The starting design is an antibody Fv modelled against a bacterial polymerase beta nucleotidyltransferase domain-containing protein, with loops from both chains on the target.

Target: MKFEIKENLKNLRLETIEDLKRFLKEFFKNEQVNIYLFGSRAREDNTPFSDVDIGFLADHDISDKLVLLREVLEESNFPYKVDLVDLSSNGELLKIALKEGKRWL

Starting design: VH: EVQLVQSGAEVKKPGSSVKVSCKASGYTFKKSMISWVRQAPGQGLEWMGEIILLGGSIYYAQKFQGRVTITADESTSTAYMELSSLRSEDTAVYYCARLIYSDGILGIYWGQGTLVTVSS VL: NFMLTQPHSVSESPGKTVTISCTRSSGSIGDGFVQWYQQRPGSAPTTVIYRDDERPSGVPDRFSGSIDSSSNSASLTISGLKTEDEADYYCQSWDSSLNDYVFGGGTKLTVL

A model of the two together, with the target as the first chain:
């Protein structure tokens, strides 16, 4: 089954880290999901080429939506590698995200 | 029917502490986000901090860092906010606000408010 | 780190439409969700708009929210004004750089 991308998502610029934040805001607009930047970019000890580590914490299953998000980012010209982590199923990464992360949403 | 019921009004002396409770009822308790907001007489709303019960993260407004402690007891569906080293300018109505996700309904609900008066 | 600026007061006649602005001082208004709260005198706030433009259950559809990136602002629009809409209105957004919520200063709506 092919998921439909909302019309307003198609018009968003996706070039910078701040663009990614706005994209995720719209992508998850109608869902209760907490979104964290974590890892080296949250600590501010990253290089310009460091991965973007994004954690997602929800009380419901978001696995299908994360698959779609990975596909959208892979088909885009977004210049960074984005690591998308479901924090509901990864307790060690959850601890890291809560300790050092910046809550985006 | 969702209800947030806060503890009653308090009168405190400068330098003391106050602990305000916020008990949820009328829905199945689920992990939620609970914010604390205050309003001094004749003033606007001022955020103090929040706890995200899912995952246990706690955020404090920088103005209150070191004076405010936010906790929750899931077994009683009750959140707490404690403010220490009270001053007269801490006189305000203190509100809890809870984001509830239950049965596909997303909403932000407010408690009735707790008046805290700090006077000598 | 940013401020949200609202007009101190607005007034309009019953049956008319009013728009209350909420302008973000730095960064983009689109960087976080904007909420709108109504507070009648002597009462706790209630939520009339969450996540930019969504109405909670029970809020009349004459309340609407929007975001405008060109003016870097959010707006609350109330059509078909009723005297019961007379209240203070606050916008609010999240600052991810400080992990802090920011409230606007509030707008007193008078329905004449």
């Amino acid at each position: 089954m092919k998921f439909e991308i909302k019309e307003n998502l198609k018009n968003l610029r996706l070039e910078t880290i701040e663009d990614l934040k706005r994209f995720l805001k719209e992508f998850f607009k109608n869902e209760q999901v907490n979104i964290y930047l974590f890892g080296s970019r949250a600590r501010e000890d990253n290089t310009p080429f460091s991965d973007v580590d994004i954690g997602f914490l929800a009380d419901h299953d978001i696995s299908d939506k994360l698959v779609l998000l990975r596909e959208v980012l892979e088909e885009s010209n977004f210049p960074y590698k984005v690591d998308l982590v479901d924090l509901s199923s990864n307790g060690e990464l959850l601890k890291i995200a809560l300790k050092e992360g910046k809550r985006w949403l | 029917e969702v209800q947030l019921v806060q503890s009653g009004a308090e009168v405190k002396k400068p330098g003391s502490s106050v602990k305000v409770s916020c008990k949820a009822s009328g829905y199945t308790f689920k992990k939620s986000m609970i914010s604390w907001v205050r309003q001094a007489p004749g003033q606007g709303l001022e955020w103090m901090g929040e706890i995200i019960l899912l995952g246990g993260s706690i955020y404090y407004a920088q103005k209150f860092q070191g004076r405010v402690t936010i906790t929750a007891d899931e077994s009683t569906s009750t959140a707490y906010m404690e403010l220490s080293s009270l001053r007269s300018e801490d006189t305000a109505v203190y509100y809890c606000a809870r984001l509830i996700y239950s049965d596909g309904i997303l909403g932000i609900y407010w408690g009735q408010g707790t008046l805290v008066t700090v006077s000598s | 780190n940013f401020m949200l600026t609202q007009p101190h007061s607005v007034s309009e006649s019953p049956g008319k439409t009013v728009t209350i602005s909420c302008t973000r001082s730095s960064g983009s208004i689109g960087d976080g969700f904007v909420q709108w709260y109504q507070q009648r005198p002597g009462s706790a706030p209630t939520t009339v708009i969450y996540r930019d433009d969504e109405r909670p259950s029970g809020v009349p559809d004459r309340f609407s929210g929007s975001i405008d990136s060109s003016s870097n602002s959010a707006s609350l629009t109330i059509s078909g004004l009723k005297t019961e809409d007379e209240a203070d209105y606050y916008c609010q957004s999240w600052d991810s750089s400080l992990n802090d919520y920011v409230f606007g200063g509030g707008t007193k709506l008078t329905v004449l």

Residues are numbered sequentially along each chain, not by an antibody scheme. Every structure and outcome here comes from computation, and none is measured.

CDR-L1 and CDR-L2 face a target helix and the loop after it, where light-chain D31, D52 and D53 form salt bridges with target R22, K25 and K29, respectively. CDR-L3 hydrogen-bonds to the strand carrying target R103, which also pairs with heavy-chain E50. CDR-H2 reaches target Y36, L98 and the stretch from L57 to D59, while CDR-H3 rests against target Q32. Each mutant is made from, and compared with, the best design so far, called the parent.

Q: Give me a call on heavy-chain S57→D + heavy-chain I58→T: keep, cut, or indifferent?

A: Indifferent; predicted binding is flat, and the parent stays. The aspartate still lies against target L98 but lacks the serine's hydrogen bond to target Y36. Heavy-chain position 58 makes no lasting contact either way. Nearby contacts shift, and a new hydrogen bond from heavy-chain Y59 to the backbone of target L98 may offset what is lost.

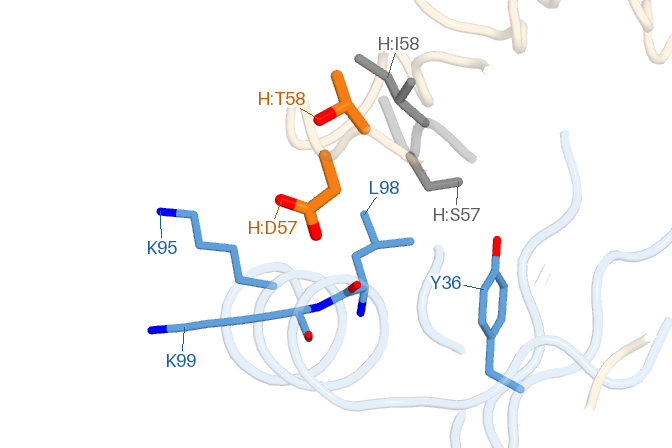
Heavy-chain S57→D + heavy-chain I58→T near target Y36 and L98, with old side chains gray, new ones orange and target residues blue. The close-ups each come from a single predicted structure, whose polar contacts are dashed; some don't hold up in repeat predictions, and the text doesn't count them.

Q: In what direction, if any, would heavy-chain Y59→F + light-chain N99→S move binding to the target?

A: No direction; predicted binding stays put, and neither replacement is kept. The phenylalanine gives up the tyrosine's packing against target R103, and the serine drops the asparagine's hydrogen bond to that residue's backbone. Other binder residues still hold target R103, which may explain the tolerance.

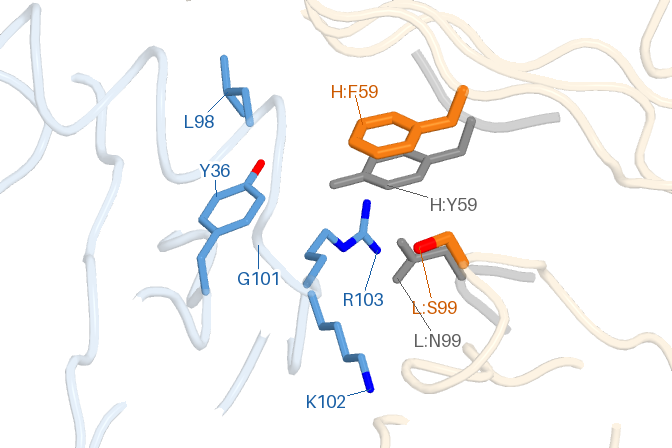
Heavy-chain Y59→F + light-chain N99→S, with target Y36, G101 and R103.

Q: Gain, loss or no change from heavy-chain L54→I + light-chain D53→Y?

A: A predicted loss. In the parent, the leucine lies along target L57, A58 and D59, and the aspartate pairs with target K29. The mutant cannot be placed reliably, so its contacts are unknown. Removing the negative charge could be responsible, as could isoleucine's branching close to the backbone.

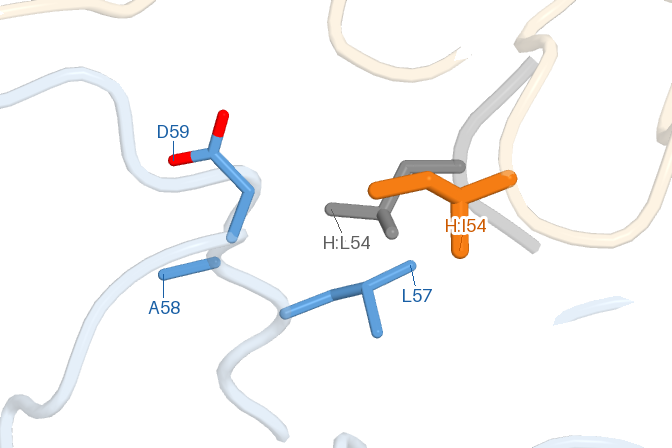
Heavy-chain L54→I overlaid on the parent's pose, beside target L57, A58 and D59.

Q: Keep, cut, or indifferent: what is the call on heavy-chain G55→F + light-chain G32→D?

A: Keep; predicted binding improves, and this mutant becomes the parent. Heavy-chain G55 only grazes a group of target leucines, whereas the phenylalanine settles against target L57 and A58. Light-chain position 32 trades a backbone hydrogen bond to target K25 for a salt bridge with target K21. Covering nonpolar surface and pairing a lysine are both plausible benefits, but their shares cannot be separated.

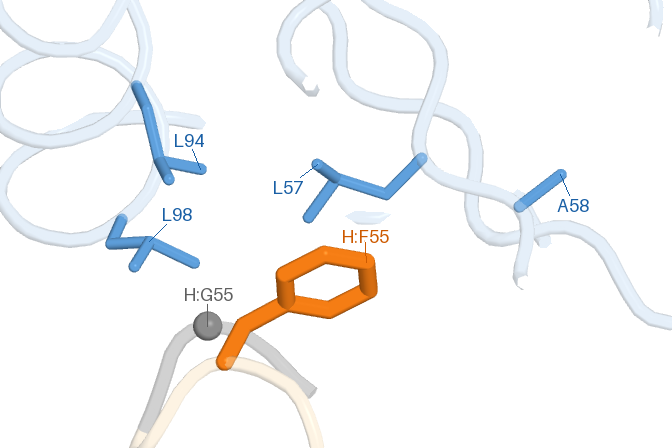
Heavy-chain G55→F among target L57, A58, L94 and L98.

Q: Which way, if any, would light-chain F33→Y + light-chain N99→E move binding?

A: Neither way; computed binding is about level, so the parent stands. The tyrosine still touches target K25 and L105 and adds a hydrogen bond to the K25 backbone, but it leaves target K29. The glutamate bonds to the backbone of target R103, as the asparagine does, but not to that of G101. These exchanges may roughly cancel.

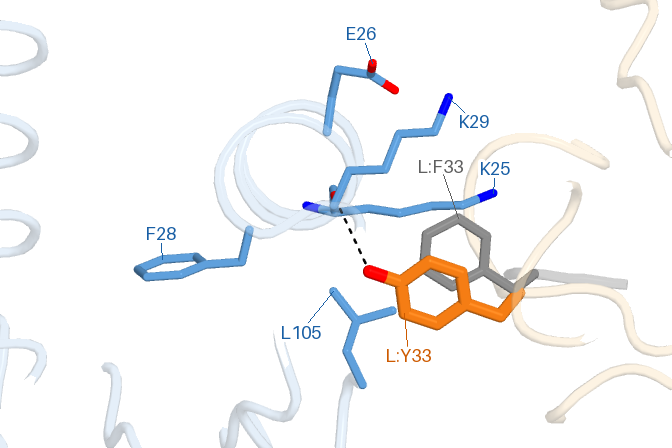
Light-chain F33→Y beside target K25, K29 and L105.

Q: Is it gain, loss or no change for heavy-chain I52→T + light-chain S96→F?

A: A large predicted loss, with no dependable model of the complex. The parent's isoleucine only brushes target N34 and R103, but its serine hydrogen-bonds to target K21 and the R103 backbone. A phenyl ring needs far more room and has no hydroxyl, making it the likelier culprit, though the threonine may contribute.

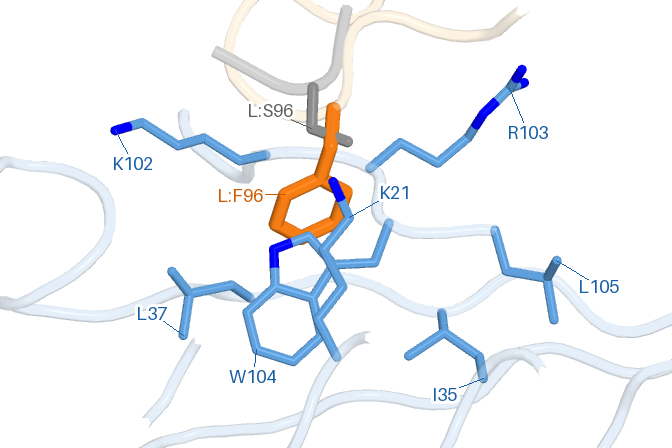
Light-chain S96→F overlaid on the parent's pose, near target K21, R103 and W104.

Q: Give me a call on heavy-chain Y101→W + light-chain S28→I: keep, cut, or indifferent?

A: Cut; predicted binding worsens. In the parent, the tyrosine rests on target N30 and Q32, and the serine hydrogen-bonds to target R22. An isoleucine side chain cannot make that bond, and tryptophan may be too bulky for the target loop. The mutant's placement is too uncertain to check either idea.

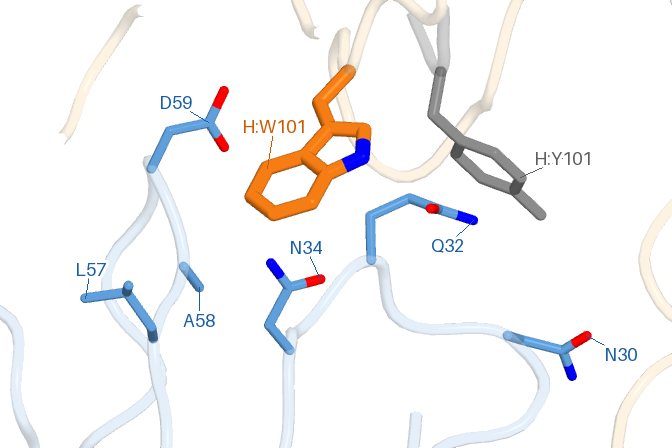
Heavy-chain Y101→W with target N30, Q32 and N34.

Q: In what direction, if any, would heavy-chain L54→R + light-chain S97→N move binding?

A: Upward, by prediction, and both replacements pass into the parent. The arginine keeps the leucine's contact with target D59 and adds a salt bridge to it. The asparagine hydrogen-bonds to target K102, which the serine scarcely reaches. Each gives a charged target residue a polar partner, so either or both may account for the gain.

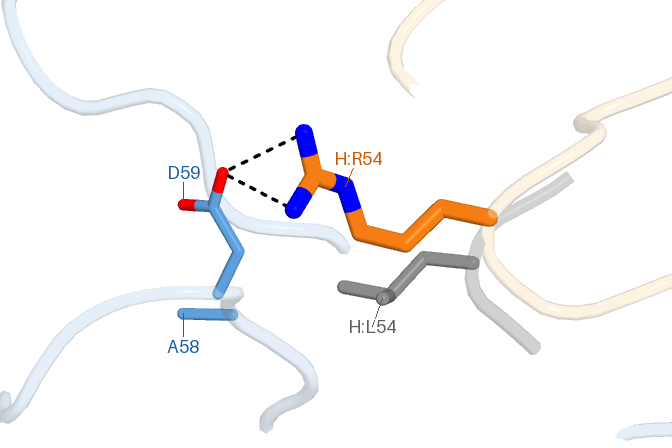
Heavy-chain L54→R next to target A58 and D59.

Q: Gain, loss or no change from light-chain D53→Q + light-chain S96→Q?

A: A steep predicted loss, and no trustworthy pose emerges. Neutral glutamine cannot reproduce the aspartate's salt bridge with target K29. At light-chain position 96 it can still form hydrogen bonds, but may be too long to fit where serine meets target K21 and R103. Both positions also appear in earlier losing mutants, though neither is changed alone.

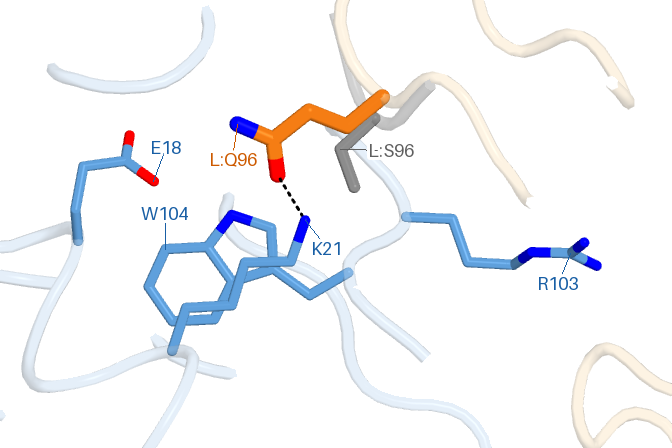
Light-chain S96→Q near target K21, R103 and W104.

Q: What is the call on light-chain D31→Y + light-chain N97→D: keep, cut, or indifferent?

A: Cut; predicted binding worsens sharply. The tyrosine lies against target E18 and R22, giving up the salt bridge to R22. The new aspartate turns a hydrogen bond with target K102 into a salt bridge, while heavy-chain R54 loses its packing against target D59. One reading is that the charge pair on the helix is worth more than the contacts gained.

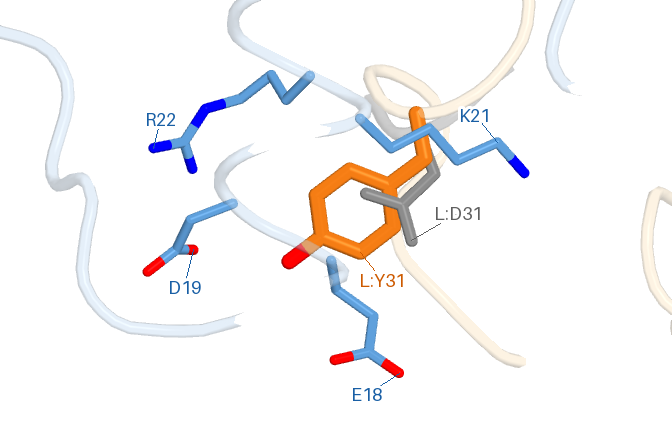
Light-chain D31→Y facing target E18, K21 and R22.

Q: Where, if anywhere, would light-chain S28→Q + light-chain D52→W take binding?

A: Far downward in the prediction, with no reliable pose to inspect. The serine only skims target R22 in this parent, while the aspartate pairs with target K25 despite lying near the like-charged target E26. Tryptophan would remove that repulsion, but the lost salt bridge and added bulk probably cost more.

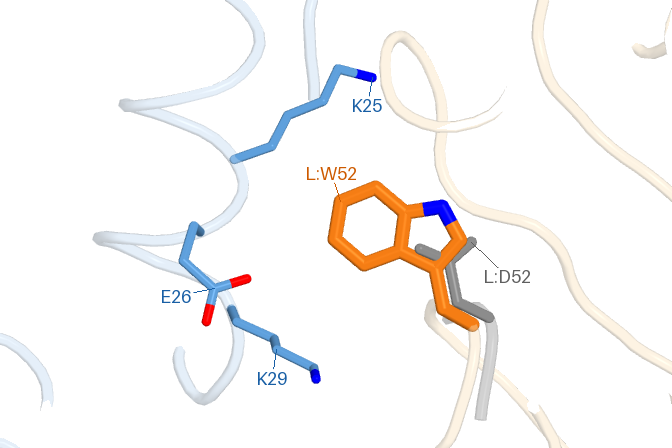
Light-chain D52→W with target K25, E26 and K29.

Q: Does heavy-chain R54→K + light-chain F33→Y bring gain, loss or no change?

A: A large computed loss. Lysine keeps the positive charge and still touches target D59, yet the salt bridge disappears. The tyrosine again swaps contact with target K29 for a bond to the K25 backbone, and light-chain R51 lets go of the target K29 backbone. Since this tyrosine is tolerated in an earlier mutant, suspicion leans toward the lysine, although the parent differs.

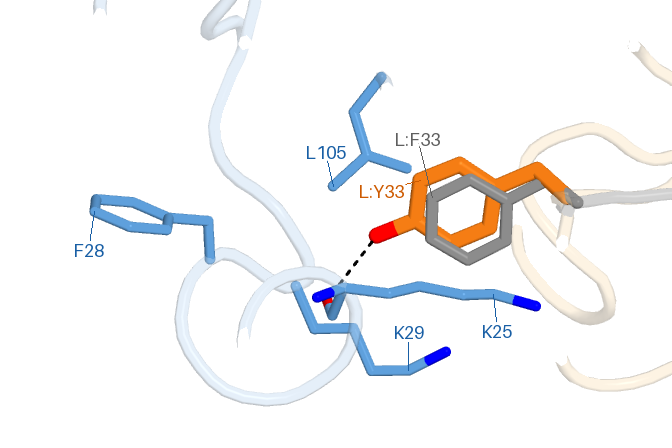
Light-chain F33→Y among target K25, F28, K29 and L105.

Q: Give me a call on heavy-chain M33→Q + light-chain G30→A: keep, cut, or indifferent?

A: Keep; predicted binding improves greatly, making this mutant the parent. The contacts at these positions do not explain it: heavy-chain position 33 has no persistent contact before or after, and the alanine retains the glycine's backbone hydrogen bond to target K25. Elsewhere, heavy-chain F55 picks up packing against target A58 and D59, so an indirect effect on loop shape or stiffness is possible.

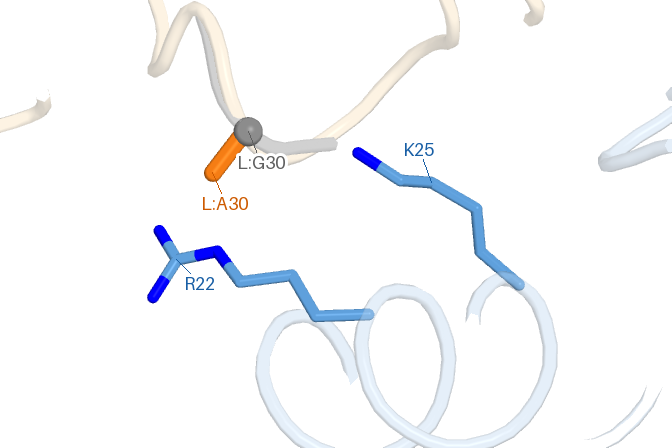
Light-chain G30→A beside target R22 and K25.

Q: In what direction, if any, would heavy-chain I100→G + light-chain F33→Y move binding?

A: Sharply downward, as modelled. The tyrosine makes its familiar trade of target K29 for the K25 backbone. Neither isoleucine nor glycine holds the target directly, but heavy-chain F55 slips off target A58 and D59, and heavy-chain Y59 loses a hydrogen bond to target Y36. Glycine may loosen CDR-H3 and disturb its neighbours.

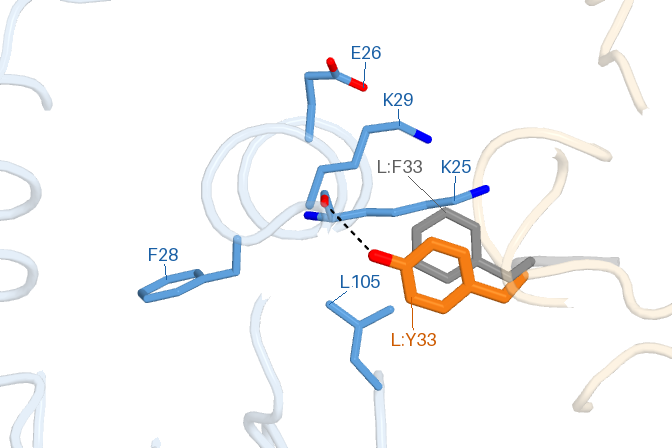
Light-chain F33→Y with target K25, E26, K29 and L105.

Q: Gain, loss or no change from heavy-chain S57→V + light-chain F33→Y?

A: A predicted loss. Valine sits against target L98 more fully than serine does. The tyrosine leaves target K29, this time without bonding to the K25 backbone, and light-chain R51 loses its bond to the target K29 backbone. The extra nonpolar contact seems not to repay a looser hold on that lysine.

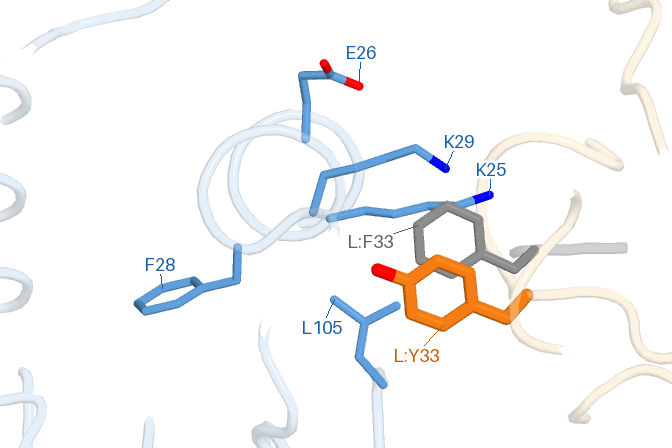
Light-chain F33→Y near target K25, F28 and K29.

Q: Keep, cut, or indifferent for heavy-chain F55→M + light-chain W94→Q?

A: Cut; binding is expected to weaken. Methionine keeps target L57 and reaches N34, but gives up A58 and D59. Glutamine bonds to the backbone of target R103 and W104, yet lacks the tryptophan's packing against R103, and light-chain Y101 also loses its bond to that arginine. Broad, rigid rings may cover these surfaces better than flexible chains.

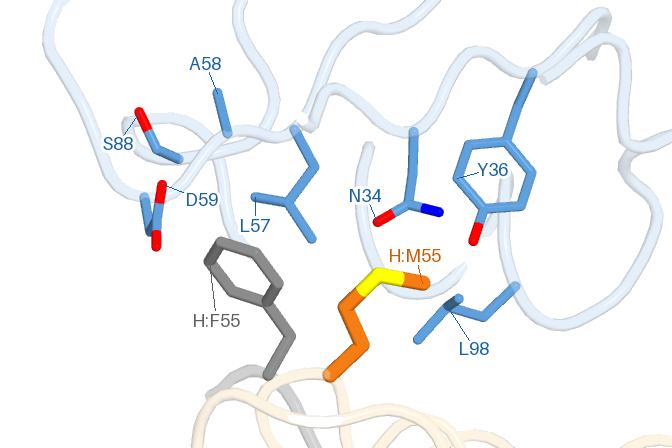
Heavy-chain F55→M among target N34, L57, A58 and D59.

Q: Which way, if any, would heavy-chain L99→S + heavy-chain Y101→Q move binding?

A: A long way downward, by prediction. The serine loses the leucine's faint touch on target Q32. The glutamine keeps the tyrosine's contact with target Q32, bonds to its backbone and reaches target V33, and neighbouring CDR-H3 residues gain contacts too. Although heavy-chain F55 leaves target D59, the contacts explain so large a drop poorly; the original side chains may support the loop's shape.

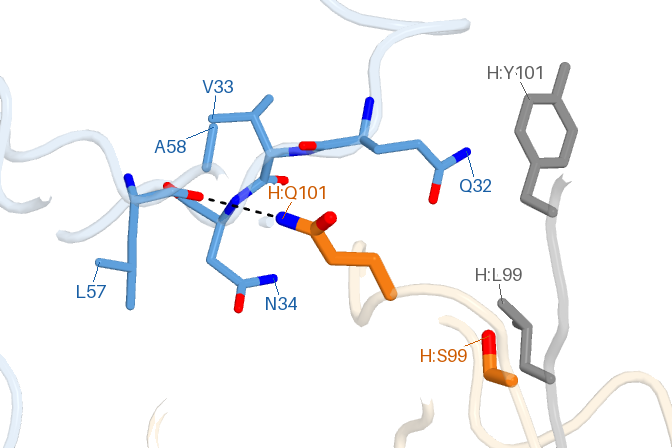
Heavy-chain L99→S + heavy-chain Y101→Q near target Q32, V33 and N34, with the parent overlaid on the mutant's pose.

Q: Is it gain, loss or no change for heavy-chain Y101→Q + light-chain N99→E?

A: A predicted loss. The glutamine touches target E31 and Q32 and hydrogen-bonds to Q32, where the tyrosine only packs. The glutamate keeps the bond to the target R103 backbone but drops the one to G101. Light-chain S96 also releases the target R103 backbone, and heavy-chain F55 leaves target D59. The new polar contacts apparently fail to compensate.

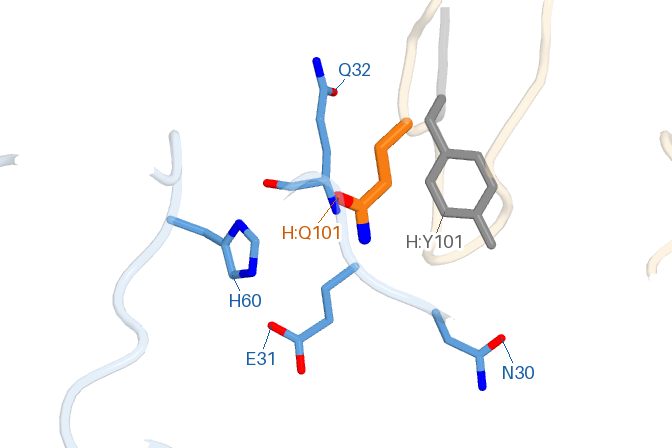
Heavy-chain Y101→Q beside target N30, E31 and Q32.

The best design overall is predicted to bind far better than the start, with a confidently modelled interface. It carries heavy-chain M33→Q + L54→R + G55→F and light-chain G30→A + G32→D + S97→N.

Final design: VH: EVQLVQSGAEVKKPGSSVKVSCKASGYTFKKSQISWVRQAPGQGLEWMGEIILRFGSIYYAQKFQGRVTITADESTSTAYMELSSLRSEDTAVYYCARLIYSDGILGIYWGQGTLVTVSS VL: NFMLTQPHSVSESPGKTVTISCTRSSGSIADDFVQWYQQRPGSAPTTVIYRDDERPSGVPDRFSGSIDSSSNSASLTISGLKTEDEADYYCQSWDSNLNDYVFGGGTKLTVL

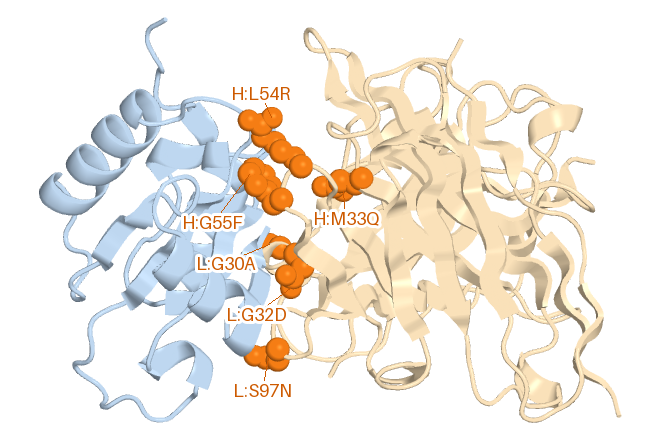
The whole final complex, with the target pale blue, the binder pale orange and side chains that differ from the start as orange spheres.

Against this target, the predictions favor acidic side chains along the basic helix and adjoining loop: light-chain D31, D32, D52 and D53, facing target R22, K21, K25 and K29. Around target G101 to R103, they favor an aromatic light-chain W94, a small polar S96 and hydrogen-bonding N97, with heavy-chain E50 supplying a countercharge. At target L57 to D59, they favor the ring of heavy-chain F55 beside R54, although that arginine shows packing without a salt bridge in the final model. Heavy-chain Q33 and light-chain A30 are favored together, perhaps for their effect on the loops.

Because the replacements come in pairs, advice on any single position is an inference. The predictions argue against removing the light-chain aspartates, enlarging light-chain S96, or disturbing heavy-chain L99, I100 and Y101, even where they hardly meet the target. Tyrosine in place of light-chain F33 never comes with a predicted gain. Heavy-chain I58 and Y59 and light-chain N99 look more forgiving, at least in the earlier parents. A new contact is best judged together with the charge pairs, ring packing and loop support that it might cost.